Student: One phenylalanine catches my eye, midway along a run of three aromatic residues in a target loop. The target is a UPF0506 domain-containing protein from Paragonimus, possibly just one domain of it.

Target: MMTGCVIFWSVLLLLTVKEARADDCKEVGEICDGTVFNRCCGELRCQRTFTSRGTCRQCIANGYLCGTDSHCCSKNCYFFQCRS

Starting antibody Fv: VH: DVQLQESGPSLVKPSQTLSLTCSVTGDVNTYFVWSWIRKFPGNRLEYMGYVLDGEGSDYNPSLKSRISITRDTSKNQYYLDLNSVTTEDTATYYCANGRLEYWGQGTLVTVSA VL: DIVLTQSPATLSVTPGNSVSLSCRASQSGGGNFHWYQQKSHESPRLLIKYTSTRASGIPSRFRGRGRGTRFRLSINSVETEDFGMYFCQQTGKDGATFGGGTKLEIK

Predicted starting complex, target first:
């Protein structure tokens, strides 16, 4: 939050505000767990199993947990798991 | 292992919203999918839907127009709301984890004028 | 829509004898087939997952088998604690479907 000692650009301020609101979202490949504290950035999805933390992905691979069809790489969410 | 317990009203009038809470204790951070199931008089079981922590919910198509299953990620609780109930919604309601390995005790909800 | 038909509706057995319960699905579910037990005044308990795998703590006298649309639950040497309702379940795209149940009762 307090990294704003030198504020030159609106773009830098926007990036700082996005991150500084405890919104330290996780990028592709980083660890996530479905909580607001370890949420994936933007449209990334937390690819995880029933019993483990996951990693952020652009879409969820077969066998991993899903909420809706569009979250799966296959576009098929079959009873909370992606499948082809 | 987790323990689940349903709570809410035992009597609801027709056209009202049935609202139930599932409280979860134990290894709550190990499981991410939470389900609601109901058992009608006559022993018929119906899977109602689930919520996946952080990813949203999905529902039995027969209920999709009037059901909501939600979770407050800051609490070890998740919720069932069923709108516009009729006497046909009289059932014992169970909460469970996603693989249906752990079930609550069940709570009977009667819909009657 | 998938329909699961369980038979028989009621099965009477003397403790010590073996029984077999049937469940037929109207469509194949790709092996996502499970069995539950519910005794009087209790919540359902998972017995068999994925056709043939016993859930944790389930005695070896419970055995599941099947393929495609036809599945069976066998109970070798039924014990008095085994009486109650048995439900089959198949996972579908938008959730789970349960069979109508078989009541296992003392003869």
């Amino acid at each position: 939050m307090m990294t704003g000692c030198v504020i030159f650009w609106s773009v830098l301020l926007l990036l700082t505000v996005k991150e500084a609101r405890a919104d330290d979202c996780k990028e592709v490949g980083e660890i996530c767990d479905g909580t607001v504290f370890n949420r994936c950035c933007g449209e990334l999805r937390c690819q995880r199993t029933f019993t483990s933390r996951g990693t952020c992905r652009q879409c969820i691979a077969n066998g991993y947990l899903c909420g809706t069809d569009s979250h799966c790489c296959s576009k098929n969410c079959y009873f909370f798991q992606c499948r082809s | 292992d987790v323990q689940l317990q349903e709570s809410g009203p035992s009597l609801v009038k027709p056209s009202q919203t049935l609202s139930l809470t599932c409280s979860v204790t134990g290894d709550v951070n190990t499981y991410f999918v939470w389900s609601w199931i109901r058992k009608f008089p006559g022993n018929r079981l119906e899977y109602m839907g689930y919520v996946l922590d952080g990813e949203g919910s999905d529902y039995n198509p027969s209920l999709k127009s009037r059901i909501s299953i939600t979770r407050d990620t800051s609490k070890n609780q998740y919720y069932l709301d069923l709108n516009s109930v009729t006497t046909e919604d009289t059932a014992t309601y169970y909460c469970a984890n996603g693989r249906l390995e752990y079930w609550g005790q069940g709570t009977l909800v009667t819909v009657s004028a | 829509d998938i329909v699961l038909t369980q038979s028989p509706a009621t099965l009477s057995v003397t403790p010590g004898n073996s029984v077999s319960l049937s469940c037929r699905a109207s469509q194949s579910g790709g092996g996502n087939f499970h069995w539950y037990q519910q005794k009087s005044h209790e919540s359902p308990r998972l017995l068999i997952k994925y056709t043939s795998t016993r859930a944790s703590g389930i005695p070896s006298r419970f055995r599941g088998r099947g393929r495609g649309t036809r599945f069976r639950l066998s109970i070798n040497s039924v014990e008095t604690e085994d009486f109650g309702m048995y439900f089959c379940q198949q996972t579908g795209k938008d959730g789970a479907t349960f069979g109508g149940g078989t009541k296992l009762e003392i003869k």

Tutor: That is target F79. We number sequentially along each chain, not by an antibody scheme, and call the heavy and light chains HC and LC. Every structure and outcome here is predicted, not measured. The starting antibody has no reliable pose, so its residues have no known contacts.

Student: Should HC Y to S at position 31 in CDR-H1, with G to D at position 54 in CDR-H2, go into affinity maturation?

Tutor: No; the pair seems to undermine predicted binding. The pose stays uncertain, which makes the comparison tentative.

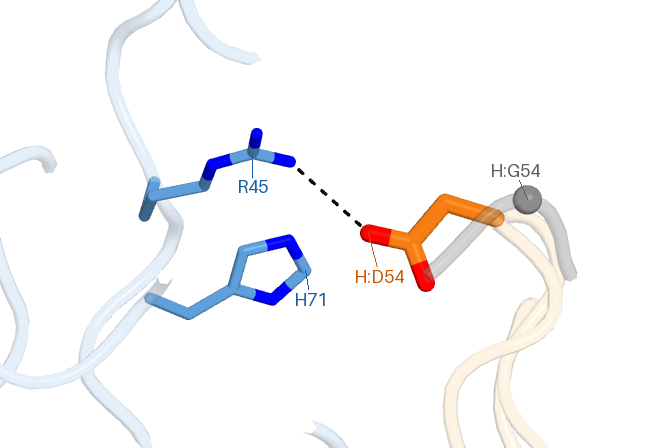
HC G to D at position 54 near target R45 and H71, with old side chains gray, new ones orange and target residues blue. These views use one predicted model apiece and draw its polar contacts as dashes; only those that persist from model to model count as bonds in the text.

Student: Does HC F to N at position 32 in CDR-H1, with LC G to L at position 92 in CDR-L3, strengthen binding?

Tutor: No, predicted binding weakens, with no trustworthy pose to explain why.

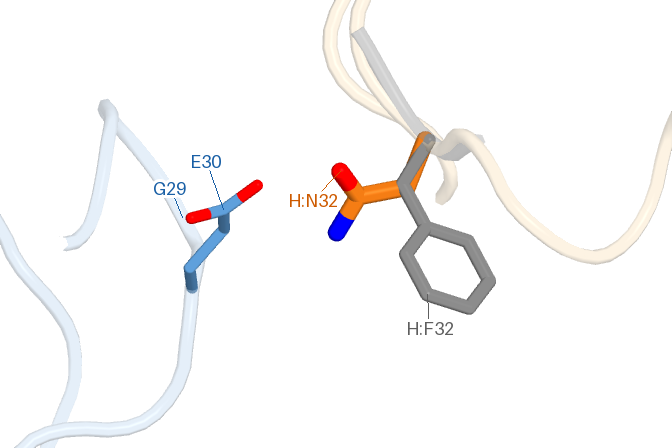
HC F to N at position 32 near target G29 and E30.

Student: Should I prioritize HC N to V at position 29 in CDR-H1, with G to D at position 54?

Tutor: No, deprioritize it; computed binding falls, and placement remains doubtful.

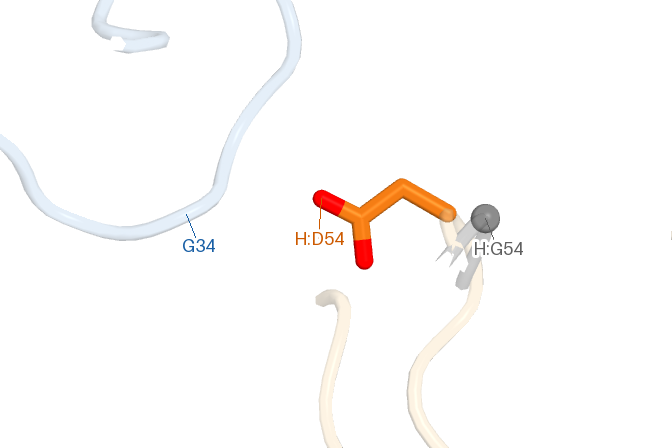
HC G to D at position 54 near target G34.

Student: Does a mutant combining HC Y to S at position 31, HC G to D at position 54 and LC A to F at position 96 in CDR-L3 merit maturation?

Tutor: No; it seems to hurt modelled binding, again without a settled pose.

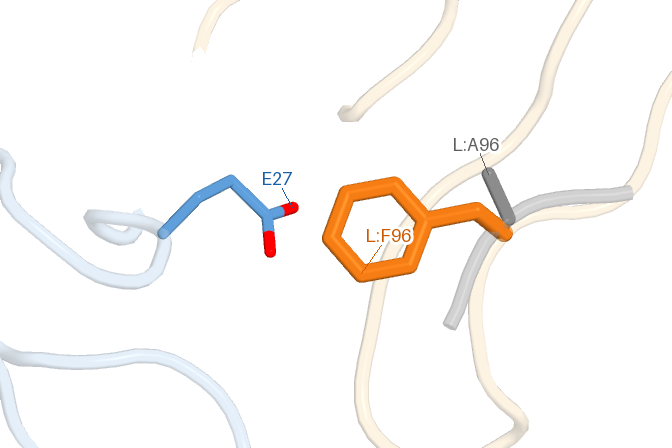
LC A to F at position 96 near target E27.

Student: Is binding stronger with HC G to D at position 54 and G to F at position 56, both in CDR-H2, plus LC T to S at position 91 in CDR-L3?

Tutor: No, it is predicted to weaken. The pose is too uncertain to blame any one edit.

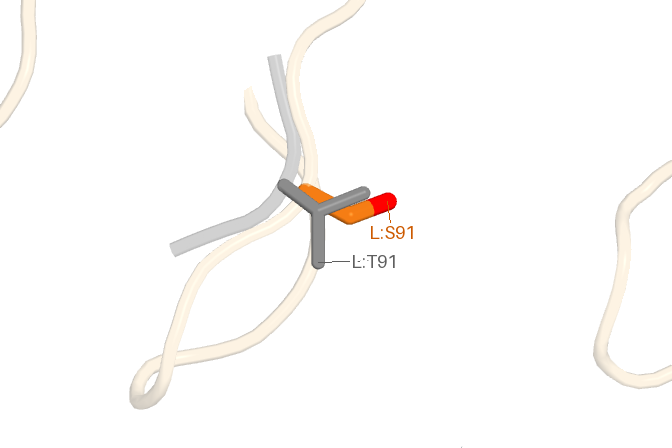
LC T to S at position 91, with no target residue nearby.

Student: Should I prioritize HC E to D at position 55 in CDR-H2, with LC T to S at position 91?

Tutor: No; expected binding falls. Both edits trim a carbon, but no dependable interface emerges to interpret.

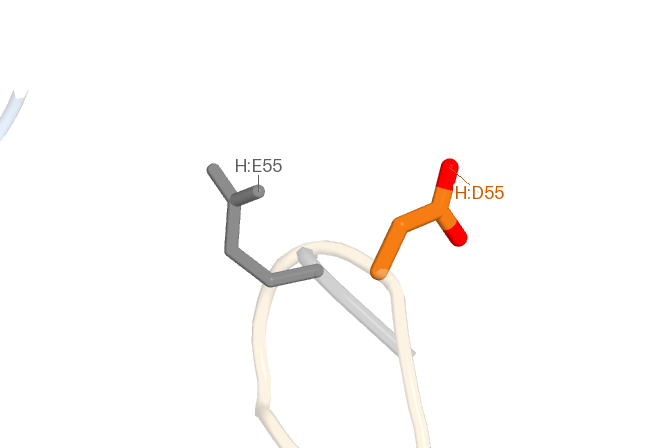
HC E to D at position 55, with no target residue nearby.

Student: Should LC G to L at position 92, alone, go into maturation?

Tutor: No; it seems to undermine predicted binding, though the docking is still ambiguous.

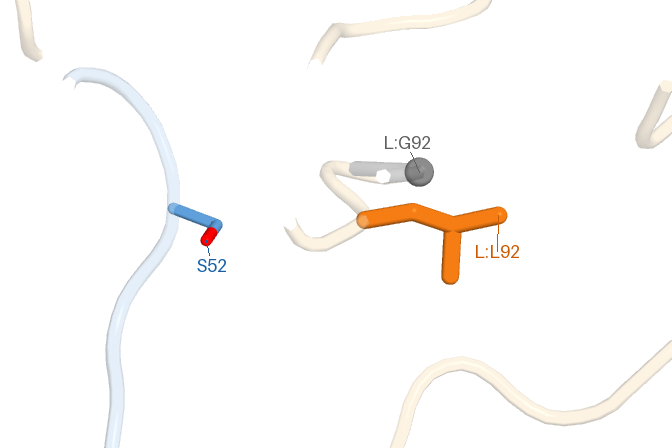
LC G to L at position 92 near target S52.

Student: Does LC A to F at position 96 strengthen binding by itself?

Tutor: No, modelled binding weakens, and the added ring finds no convincing placement.

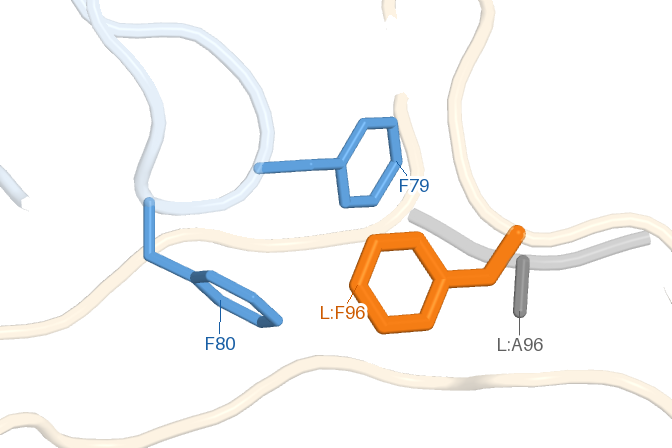
LC A to F at position 96 near target F79 and F80.

Student: Are HC G to D at position 54 and G to F at position 56 a priority as a pair?

Tutor: No; computed binding falls. Replacing glycines restricts a loop, but the unsettled pose cannot show whether that matters.

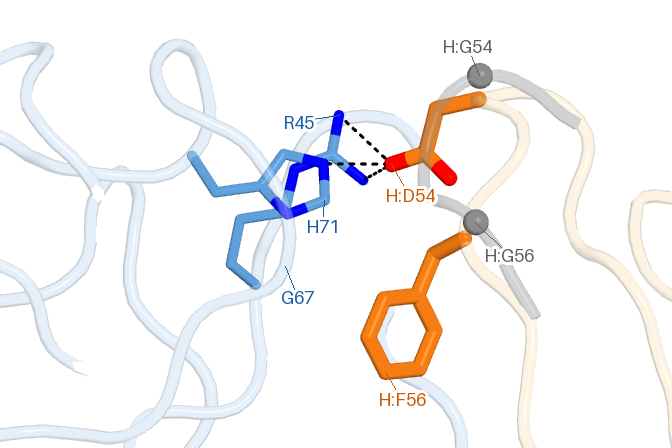
HC G to D at position 54 and G to F at position 56 near target R45, G67 and H71.

Student: Would you take LC G to D at position 95, in CDR-L3, into maturation?

Tutor: No; predicted binding seems to suffer, with no reliable contacts to say why.

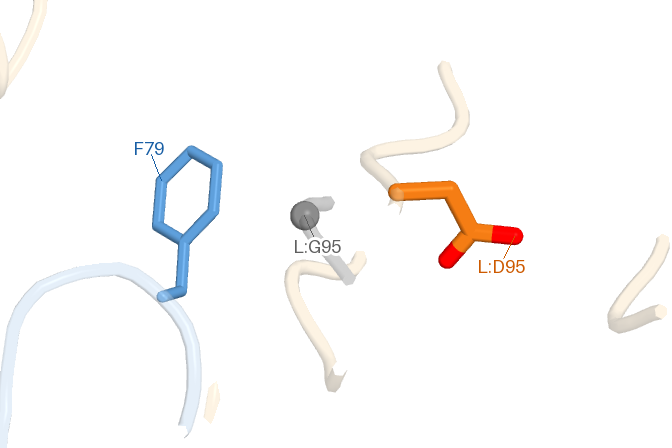
LC G to D at position 95 near target F79.

Student: Does HC G to N at position 54 give stronger binding?

Tutor: No, expected binding weakens, still without a clear pose. Since asparagine is neutral, charge may not be the whole trouble here.

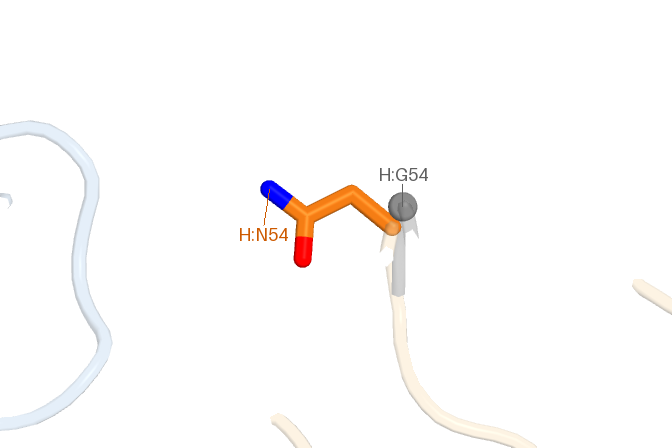
HC G to N at position 54, with no target residue nearby.

Student: Should I prioritize HC D to H at position 58, in CDR-H2?

Tutor: Yes; predicted binding rises over the start, making this the best design so far. A pose emerges in which HC H58 hydrogen-bonds to the backbone of target G67. Histidine can donate a hydrogen bond, unlike charged aspartate, which may explain the gain.

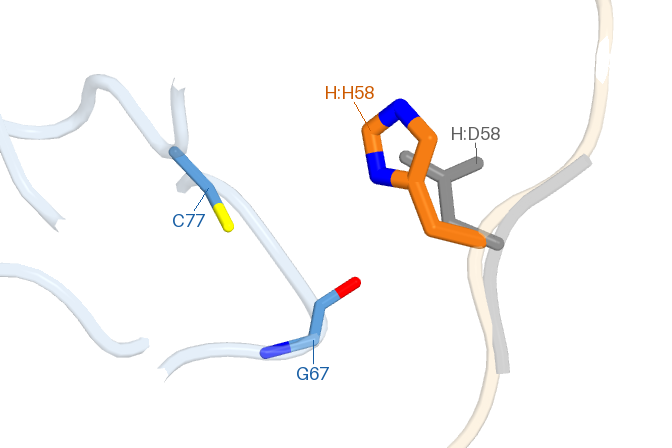
HC D to H at position 58 near target G67 and C77.

Student: Building on that, should HC G to F at position 56, with LC N to D at position 32 in CDR-L1, go into maturation? Neither old residue holds a steady contact.

Tutor: Yes; they seem to boost predicted binding greatly, and both carry forward. HC F56 rests against target G67, T68 and H71, while LC D32 forms a salt bridge with target R83. HC D53 gains another with target R48. Meanwhile HC Y50 loses its contacts with target C66 and G67, and HC L52 leaves target L65. A ring lying over exposed glycine and acids pairing with arginines both plausibly help, but their shares cannot be separated.

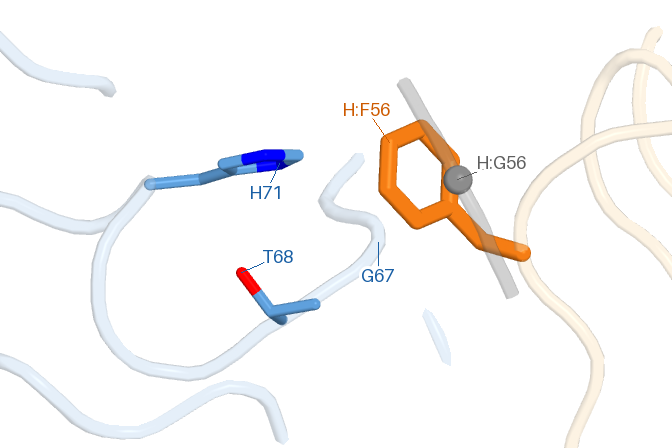
HC G to F at position 56 near target G67, T68 and H71.

Student: Does HC G to F at position 98, in CDR-H3, bind more strongly than the best design so far? The glycine only grazes target F79 and F80.

Tutor: No, predicted binding weakens sharply, so glycine stays. The ring does meet target F50 and F80, and HC L52 regains target L65. But HC F32 loses target R48 and L65, and HC Y50 trades its hydrogen bond to the target F80 backbone for bonds to the C66 and F79 backbones. The bulk probably pushes neighboring loops out of register.

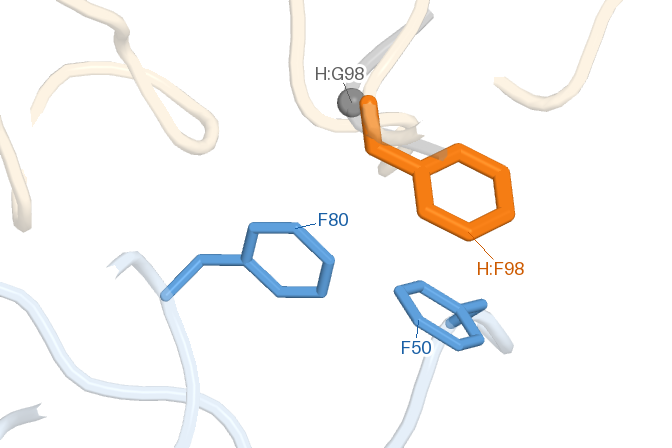
HC G to F at position 98 near target F50 and F80.

Student: Should I prioritize HC Y to S at position 31, HC F to N at position 32 and LC G to L at position 92 together? HC Y31 leans on target T51, HC F32 on R48, F50 and L65, and LC G92 brushes Y78 and F79.

Tutor: Yes; computed binding rises, and all three join the best design so far. HC S31 makes a backbone-to-backbone hydrogen bond with target F50. HC N32 bonds to the target T51 backbone and still touches L65. LC L92 remains peripheral, while LC T91 gains a hydrogen bond to target Y78. Smaller polar residues may let CDR-H1 approach the target backbone, though no edit is isolated. All three appeared in unsuccessful mutants earlier, so context seems to matter.

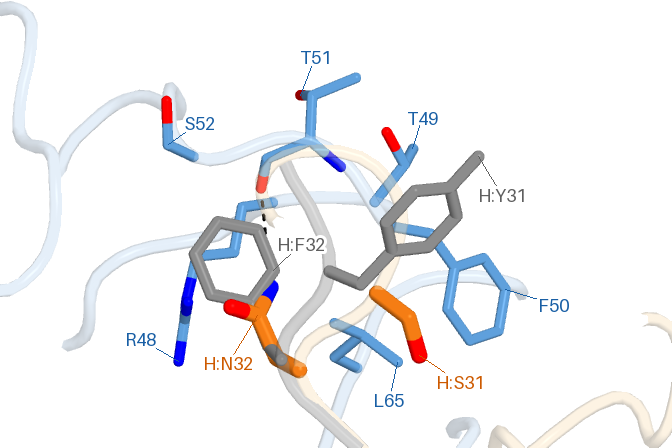
HC Y to S at position 31 and F to N at position 32 beside target R48 through S52 and L65.

Student: Should HC L to I at position 52, with LC G to S at position 30 and G to L at position 95, go into maturation? HC L52, in CDR-H2, touches target C66. LC G30, in CDR-L1, bonds through its backbone to target R83, and LC G95 skims F79.

Tutor: No; they seem to undermine predicted binding and are dropped. HC I52 shifts to target L65 and F80, LC S30 keeps the backbone bond, and LC L95 still hardly reaches F79. LC A96 now contacts target F79, but HC Y50 loses its bond to the F80 backbone, which may outweigh the new packing.

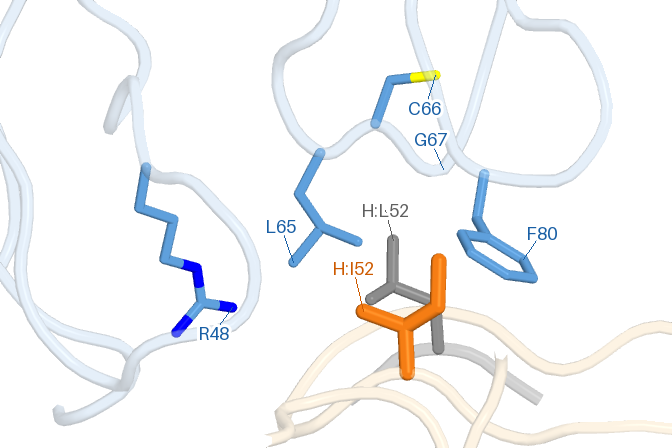
HC L to I at position 52 near target R48, L65, C66, G67 and F80.

Student: Do HC G to D at position 54 and E to D at position 55 strengthen binding? Neither old residue steadily touches the target.

Tutor: No, modelled binding weakens, so neither is kept. HC D54 forms a salt bridge with target R48, while HC D55 stays unengaged. HC N32 gains a bond to the target T49 backbone, and HC V33 meets L65. However, HC Y50 switches from the target F80 backbone to F79, and LC T91 loses a bond to Y78. Every mutant replacing HC G54 has fared worse, suggesting the loop needs its flexibility.

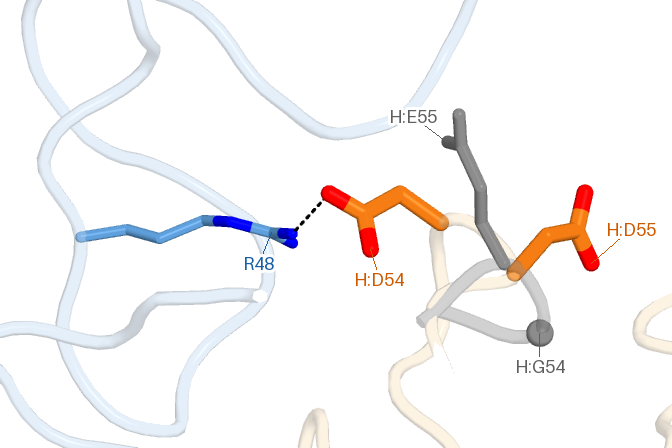
HC G to D at position 54 and E to D at position 55 near target R48.

Student: Should I prioritize HC E to D at position 55, with LC T to S at position 91 and A to F at position 96? HC E55 has no steady partner. LC T91 hydrogen-bonds to target Y78, both through its backbone and otherwise, and lies against F79, which LC A96 just brushes.

Tutor: No; predicted binding falls steeply. HC D55 remains free, and LC S91 keeps the backbone bond and F79 contact but loses the other Y78 bond. LC F96 presses on target F79 and F80, and HC N32 gains bonds to target T49 and F50. Yet HC Y50, HC H58 and LC G30 lose their bonds to target F80, G67 and R83, respectively. The ring may wedge the interface apart, though the other edits could contribute.

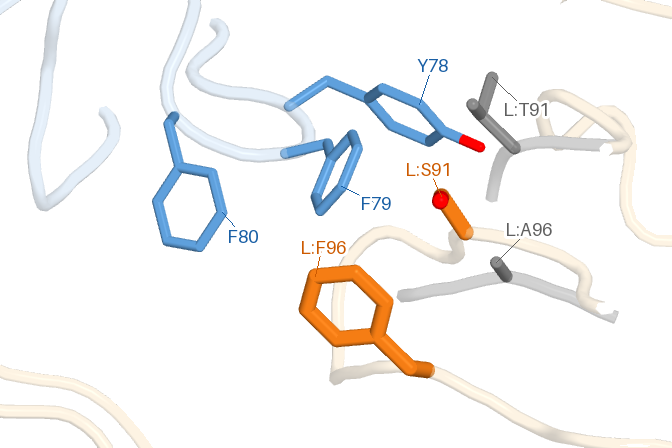
LC T to S at position 91 and A to F at position 96 near target Y78, F79 and F80.

Student: Which design comes out best overall?

Tutor: The one carrying HC S31, N32, F56 and H58 with LC D32 and L92. It is predicted to bind far better than the start, with moderate confidence in its interface.

Final design: VH: DVQLQESGPSLVKPSQTLSLTCSVTGDVNTSNVWSWIRKFPGNRLEYMGYVLDGEFSHYNPSLKSRISITRDTSKNQYYLDLNSVTTEDTATYYCANGRLEYWGQGTLVTVSA VL: DIVLTQSPATLSVTPGNSVSLSCRASQSGGGDFHWYQQKSHESPRLLIKYTSTRASGIPSRFRGRGRGTRFRLSINSVETEDFGMYFCQQTLKDGATFGGGTKLEIK

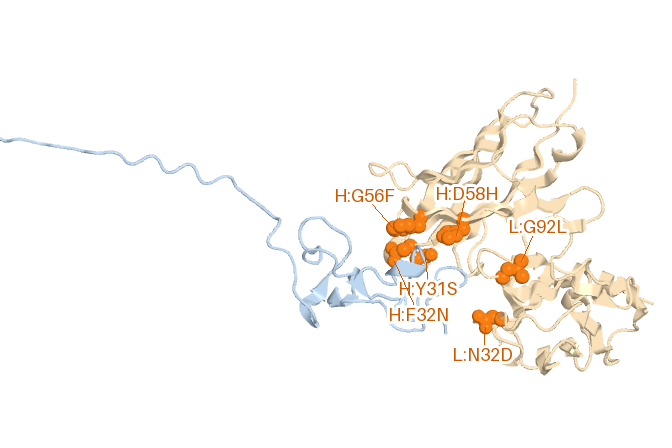
The final complex, with the target pale blue, the binder pale orange and side chains differing from the start as orange spheres.

Student: So what does this target want?

Tutor: The predictions favor cradling target F79 and F80 with aromatic HC Y47 and Y50, helped by HC V33 and LC T91. LC K93 adds a salt bridge to target D69 and contacts along N76 through F79. They favor acids at HC 53 and LC 32 facing target R48 and R83, a ring at HC 56 over G67 and H71, and histidine at HC 58 for the G67 backbone. Small polar residues at HC 31 and 32 suit the backbone of target F50 and T51.

They disfavor phenylalanine at HC 98 or LC 96, replacing HC G54, and trading established hydrogen bonds for extra packing. Every mutant that loses the bond between HC Y50 and the target F80 backbone is predicted to bind less well.